Engineer: What is the target?

Analyst: A nuclear transport factor 2 family protein from Lactobacillaceae, possibly just one domain of it. The site combines strands, helices and loops.

Engineer: The target sequence is: MISQAQQHQKIQTYFQMWLNRDWSRLADLFTSNCVYEECYGPVYRNFAEIQQWINHQKQKQVVTAWPIHEFIDAGPTVIVTWTFAAREQTSYLFDGVSIIHFAADGRFDQVREFEAKHERRYPYENAETKKY

The starting design, a 94-residue minibinder, is: NDEEEDKKYSGAMVQLLTYKGKLILIFVLIEKLDDPDARRSKYKVNRVEVDITGKKLTKKLVKKYFKKYFKQYSKGARKYMDKTYDNQLALLLQ

Predicted complex (target, then binder):
Amino acid sequence: MISQAQQHQKIQTYFQMWLNRDWSRLADLFTSNCVYEECYGPVYRNFAEIQQWINHQKQKQVVTAWPIHEFIDAGPTVIVTWTFAAREQTSYLFDGVSIIHFAADGRFDQVREFEAKHERRYPYENAETKKY
Amino acid sequence: NDEEEDKKYSGAMVQLLTYKGKLILIFVLIEKLDDPDARRSKYKVNRVEVDITGKKLTKKLVKKYFKKYFKQYSKGARKYMDKTYDNQLALLLQ
Repeated sequence: MISQAQQHQKIQTYFQMWLNRDWSRLADLFTSNCVYEECYGPVYRNFAEIQQWINHQKQKQVVTAWPIHEFIDAGPTVIVTWTFAAREQTSYLFDGVSIIHFAADGRFDQVREFEAKHERRYPYENAETKKY
Repeated sequence: NDEEEDKKYSGAMVQLLTYKGKLILIFVLIEKLDDPDARRSKYKVNRVEVDITGKKLTKKLVKKYFKKYFKQYSKGARKYMDKTYDNQLALLLQ
């Protein structure tokens, strides 16, 4: 198993592929049987399907930012929190979490994404607790 | 009114990109558009890339470039950028 620093670097490398639009080394990051679950329901069952998805997606989407906010390490699993910004017809943004499992060879064999609203609301900010 | 102007921005971000031997600061200022309850909120995004290859990466340098490109933007947007810069710097140096 690769180190935590190497796990983080692989995740950062994957995110940077979308920012610089260079996926030439994508196969170095995913096992042949990796399962990628998008937060919207689509599941890509292996690397060939992941490559097909990216080939389609890059024609309609330009990622403008994907900063990572935190890594939470759990052995072969890393939880990464982030914000995602992209442009298609209009620009959009959301927060998210990826749960990424690493195979013994240090490649991803599972990626699960979850979407959250970027903007936080404080529904009780005018209640008694707002004072401090 | 300043509170309405601050509420126009959902955040400001800085991100570091290494690509083909270059070190690039990416600044993103994001203004929220109407329809915040859609599955994906819509935003107006202003993005600036600055090649800083060979320069010492410091908070001072990042703030200098942010002030240069976004000086009309609010203190809240600048504060949000500082948090994002700190996270990016920590990750880059690990």

Analyst: All structures and outcomes here come from computation, not experiment. Each variant is compared with the template, the best design so far. Residues belong to the binder unless called the target's.

Engineer: What about glutamine in place of loop residue Arg39, with tryptophan in place of Arg47 on strand 3?

Analyst: The starting design has no reliable pose, so neither arginine has known contacts. The variant comes out behind in the prediction. It also lacks a settled pose, leaving the reason unclear.

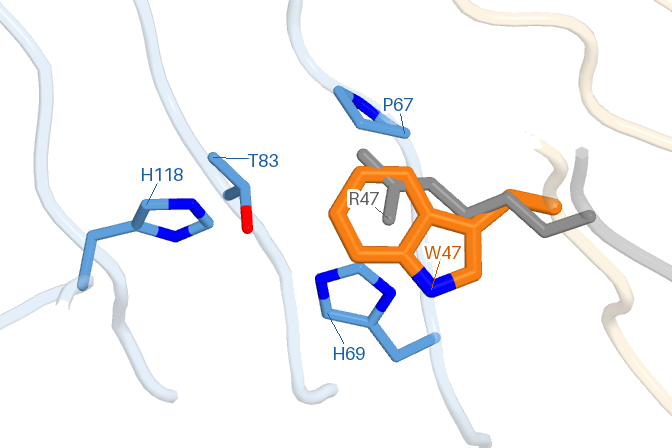
Tryptophan in place of Arg47 near the target's Pro67, His69, Thr83 and His118, with the old binder overlaid on the new pose, the old side chain gray, the new orange and target residues blue. In every panel, a dashed line is a polar contact in that particular model; only those that persist from model to model count as bonds in the text.

Engineer: And alanine in place of Val45 on strand 3, with serine in place of Thr84 on helix 3?

Analyst: Again, there are no known contacts to begin with. Predicted affinity rises, and this becomes the template. A pose emerges in which Ala45 grazes the target's Thr64, Ala85 and Leu93, while Ser84 has no lasting contact. A smaller residue at 45 may let the surfaces meet, but neither change is tested alone.

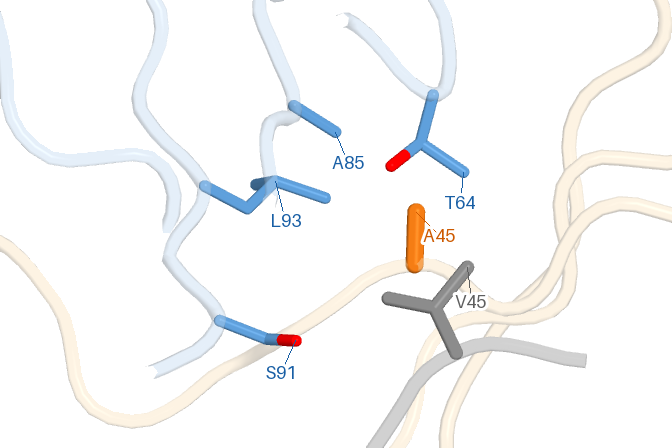
Alanine in place of Val45, with the target's Thr64, Ala85, Ser91 and Leu93.

Engineer: What does phenylalanine in place of Gln88, on helix 3, do?

Analyst: Gln88 hydrogen-bonds to the backbone of the target's Ile68. Predicted affinity falls. The ring cannot make that bond and finds no steady partner, which likely contributes, and contacts from Met13, Arg40 and Ser41 also disappear.

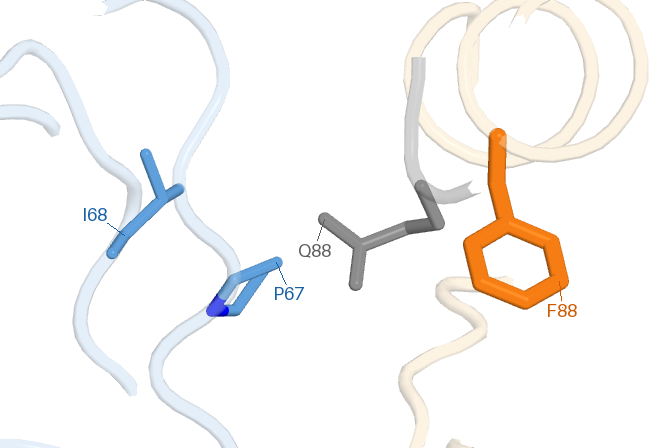
Phenylalanine in place of Gln88, with the target's Pro67 and Ile68.

Engineer: How about arginine in place of Met13, on strand 1?

Analyst: Met13 rests against the target's His69 and Thr83. This variant comes out far behind in the prediction, with no dependable pose. A charged group is probably costly to bury there.

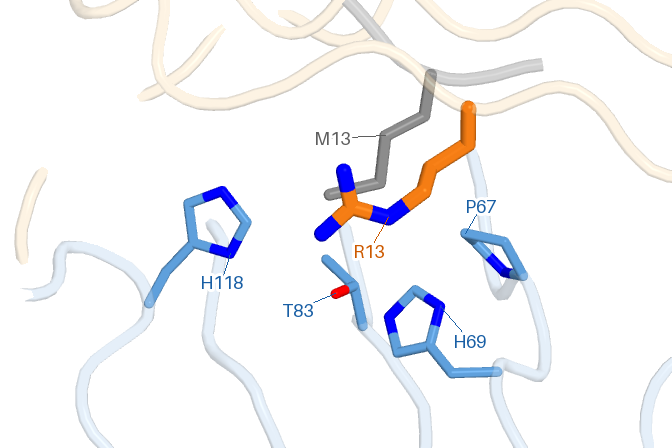
Arginine in place of Met13, with the target's Pro67, His69, Thr83 and His118.

Engineer: Glutamine in place of Leu91, on helix 3?

Analyst: Leu91 nestles against the target's Ile68 and Phe71. Predicted affinity falls sharply, and the pose becomes uncertain. A polar amide seems a poor partner for those hydrophobic side chains.

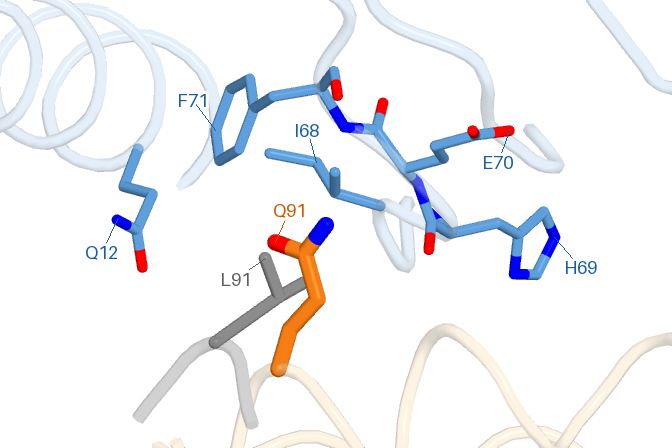
Glutamine in place of Leu91, overlaid on the earlier pose beside the target's Ile68 and Phe71.

Engineer: Take threonine in place of Gln15 and phenylalanine in place of Tyr19, both on strand 1.

Analyst: Gln15 hydrogen-bonds to the backbone of the target's Trp66 and touches its Pro67. Tyr19 lies against the target's Asn20 and hydrogen-bonds to its Asp22. The pair comes out far behind in the prediction, without a clear pose. Threonine may be too short and phenylalanine lacks the hydroxyl, so either could be responsible.

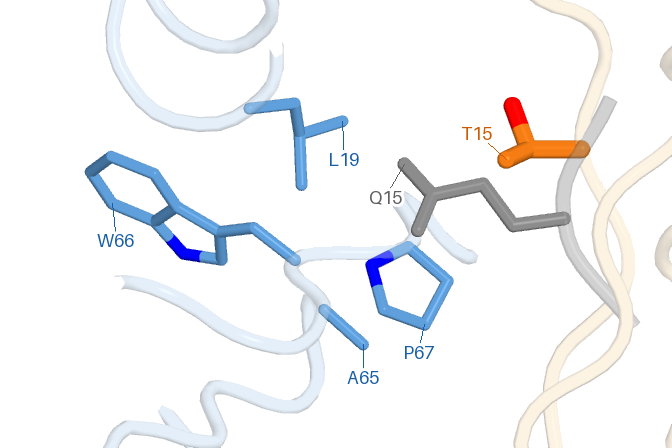
Threonine in place of Gln15, overlaid on the earlier pose beside the target's Trp66 and Pro67.

Engineer: What happens with leucine in place of Arg47?

Analyst: In this template, Arg47 hydrogen-bonds to the backbone of the target's Val63 and Thr64 and leans on the latter. Predicted affinity holds about level, so the template stays. Leucine keeps the Thr64 packing, while Gln15 gains the target's Ala65 and Leu17 loses its Gln16. The arginine's bonds appear dispensable, perhaps because water competes for them.

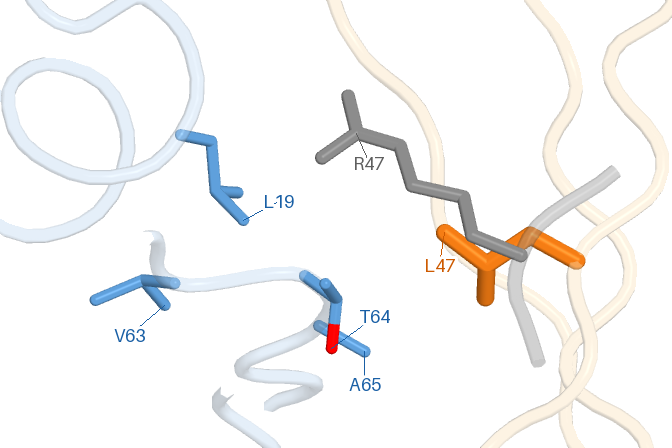
Leucine in place of Arg47, with the target's Val63, Thr64 and Ala65.

Engineer: And leucine in place of Gln15, with isoleucine in place of loop residue Arg40?

Analyst: Gln15 has its bond to the target's Trp66, and Arg40 lies against the target's Tyr40, Tyr92, Phe94 and Glu115. Predicted affinity falls steeply, and no firm pose remains. Leucine cannot make the side-chain bond, and isoleucine lacks a charge suited to aromatic rings and an acid. Both may matter.

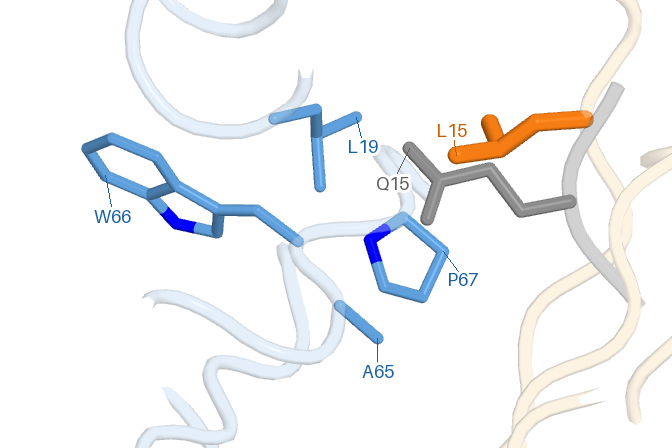
Leucine in place of Gln15, overlaid on the earlier pose beside the target's Trp66 and Pro67.

Engineer: What about asparagine in place of Gln88?

Analyst: Gln88 supplies the bond to the target's Ile68 backbone. The prediction is essentially a tie, and the template is unchanged. Asparagine keeps that bond and adds one to the target's His69, so either amide length seems to serve.

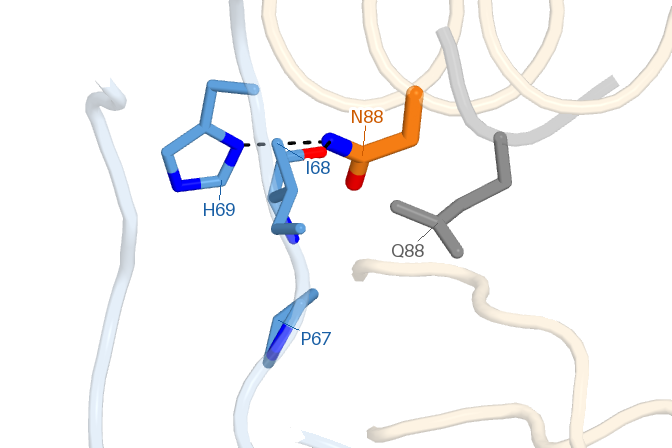
Asparagine in place of Gln88, with the target's Pro67, Ile68 and His69.

Engineer: Proline in place of Val28, on strand 2?

Analyst: Val28 touches the target's Ala65. The variant lands far behind in the prediction and has no trustworthy pose. Proline lacks the backbone NH used in strand pairing, so it may distort the binder's sheet.

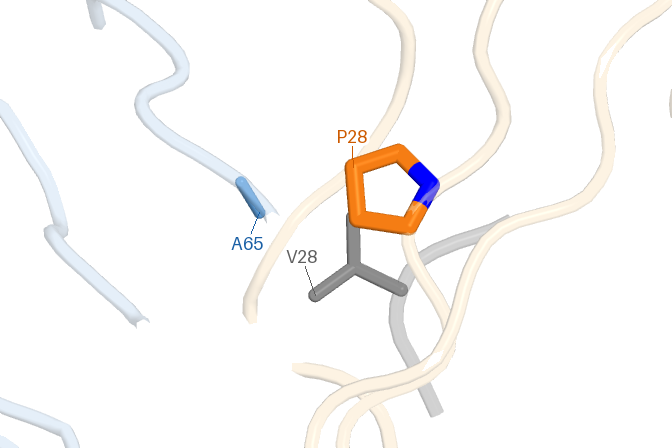
Proline in place of Val28, with the target's Ala65.

Engineer: How does glutamine in place of loop residue Leu33 fare?

Analyst: Leu33 only brushes the target's Ser91. Predicted affinity rises sharply, making this the template. The pose shifts, and Gln33 meets the target's Glu119. Gln15 gains packing with the target's Trp66, Ile26 with its Ala65, and Ala38 makes a backbone hydrogen bond to its Lys117. Val28, Ser41 and Tyr43 each lose a contact. A polar residue may suit this charged loop of the target, though the benefit could come from the whole rearrangement.

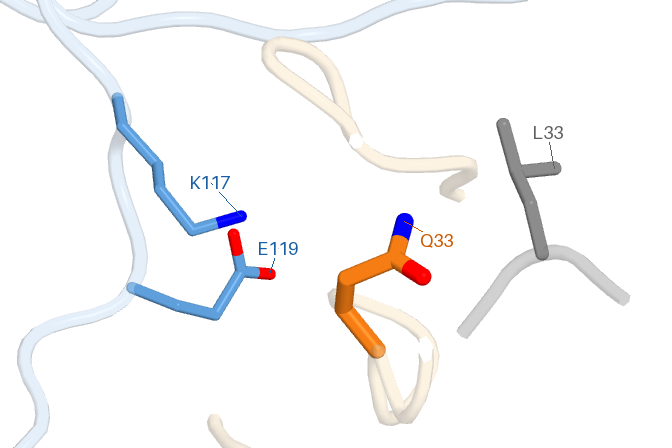
Glutamine in place of Leu33 near the target's Lys117 and Glu119, with the old binder overlaid on the new pose.

Engineer: Consider glutamate in place of Leu17 on strand 1, with valine in place of Leu91.

Analyst: Leu17 sits against the target's Gln16 and Leu19, and Leu91 against its Ile68 and Phe71. Together the changes come out far behind in the prediction, with the pose in doubt. Charge beside a leucine and shorter reach at 91 are both plausible causes.

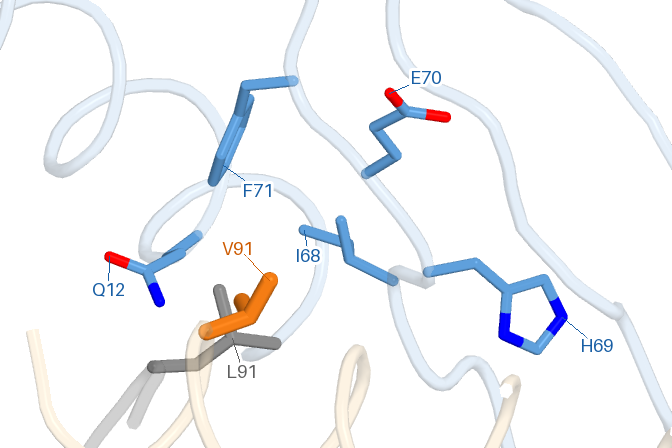
Valine in place of Leu91, with the target's Gln12, Ile68 and Phe71.

Engineer: And tyrosine in place of Gln15?

Analyst: Gln15 now lies against the target's Trp66 and Pro67, still bonded to the Trp66 backbone. There is a large fall in predicted affinity, and no convincing pose. Like threonine and leucine, tyrosine probably cannot reproduce the slender amide's fit, and here the change stands alone.

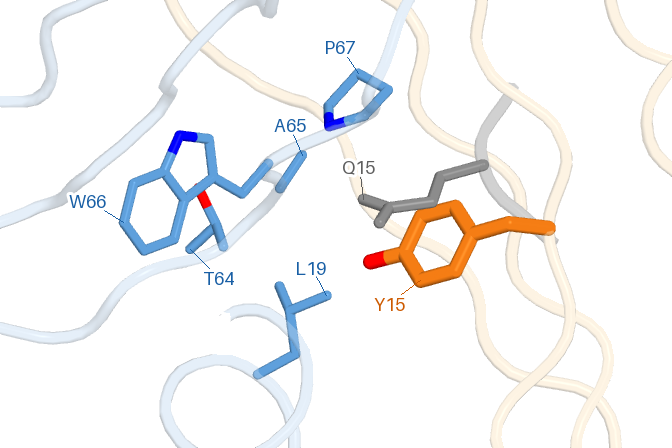
Tyrosine in place of Gln15, overlaid on the earlier pose beside the target's Trp66 and Pro67.

Engineer: What about threonine in place of loop residue Ser74?

Analyst: Ser74 has no stable contact with the target. The variant comes out ahead in the prediction and becomes the template. Thr74 makes none either, but Ser10 gains a hydrogen bond to the target's Glu119 and Leu91 reaches its Gln12, while Ile26, Ser41 and Arg47 each lose a contact. The effect seems indirect, and the contacts don't explain it.

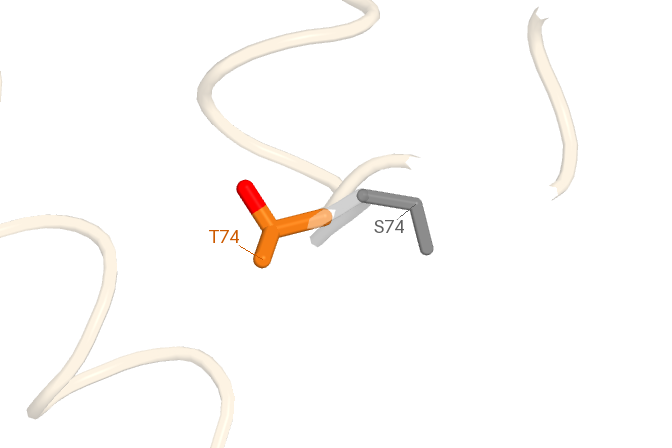
Threonine in place of Ser74, with no target residue close enough to draw.

Engineer: Leucine in place of Met13, with valine in place of Gln88?

Analyst: Met13 touches the target's His69 and Thr83, and Gln88 bonds to its Ile68 backbone. Predicted affinity falls a long way. Leu13 keeps the target's Thr83 but trades its His69 for its Leu93, and Val88 has no steady contact. Ser10 and Asn87 each lose a hydrogen bond, while Gln15, Leu16 and Arg47 gain contacts. A weaker hold around the target's Ile68 and His69 may be the cause, through either change.

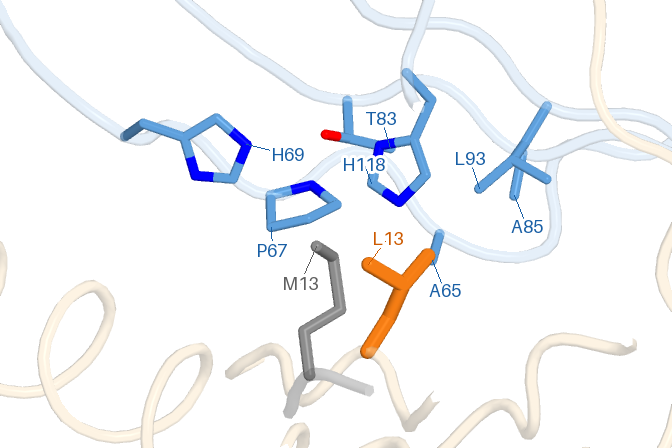
Leucine in place of Met13, with the target's His69, Thr83 and Leu93.

Engineer: And lysine in place of Asn87, on helix 3?

Analyst: Asn87 hydrogen-bonds to the backbone of the target's Ile68 and His69. Predicted affinity barely moves, so the template stands. Lysine keeps only the His69 bond but also lies along that residue, perhaps an even trade. Leu91 loses the target's Gln12.

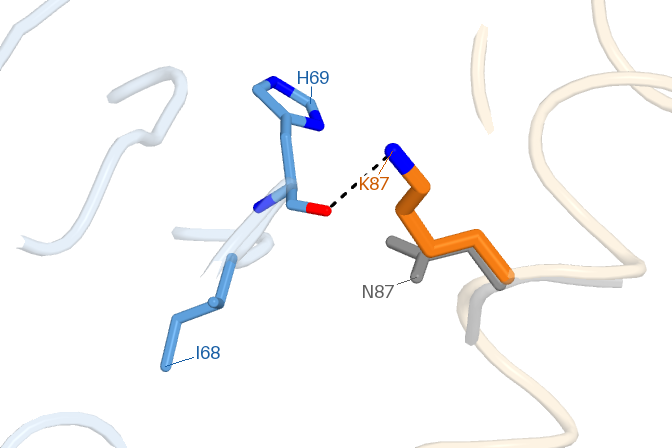
Lysine in place of Asn87, with the target's Ile68 and His69.

Engineer: What does arginine in place of loop residue Lys32 do?

Analyst: Lys32 just skims the target's Glu119. The two designs are about even in the prediction, and the change is not kept. Arginine offers the same charge and the same faint contact, which probably explains it.

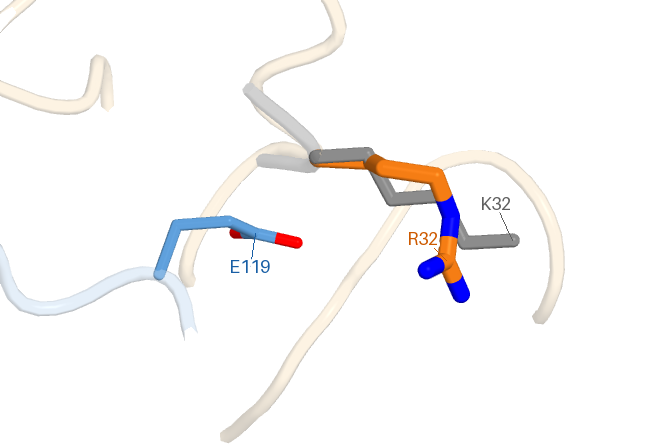
Arginine in place of Lys32, with the target's Glu119.

Engineer: Which design is best overall?

Analyst: The one carrying Gln33, Ala45, Thr74 and Ser84. It comes out far ahead of the start in the prediction, with a confidently modelled interface.

Its sequence is: NDEEEDKKYSGAMVQLLTYKGKLILIFVLIEKQDDPDARRSKYKANRVEVDITGKKLTKKLVKKYFKKYFKQYTKGARKYMDKSYDNQLALLLQ

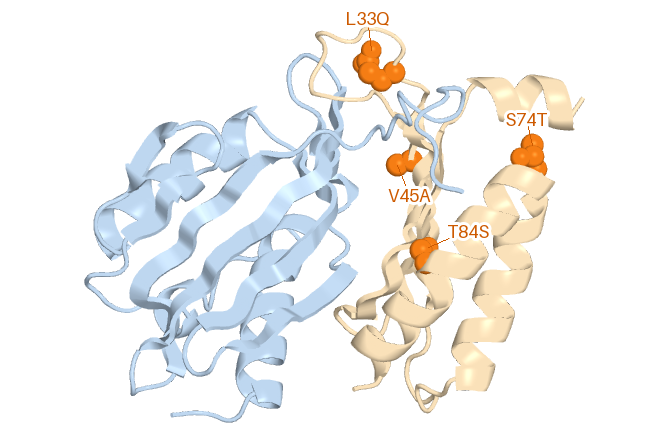
The final complex, with the target pale blue, the binder pale orange and side chains that differ from the start as orange spheres.

Engineer: So what does this target want from a binder?

Analyst: The predictions favor hydrogen bonds to the exposed backbone of its Trp66, Ile68 and His69, from glutamine at binder position 15, an amide at 88, and asparagine or lysine at 87. Around these, they favor hydrophobic packing from Met13 on the target's His69 and Thr83, and from Leu91 on its Ile68 and Phe71. Polar Gln33 suits the edge by the target's Glu119.

Other modelled contacts have less direct support. Arg40 lies among the target's aromatic rings and forms a salt bridge with its Glu115, Leu17 meets its Leu19, and Tyr19 bonds to its Asp22. Ser41 pairs with the backbone of the target's Leu93, and Tyr43 spreads across its Thr64, Ala85 and Tyr92, though neither is varied.

Positions 32 and 47 show some tolerance. The predictions argue against charge at 13, a polar residue at 91, a bulky ring at 15 or 88, and proline at 28.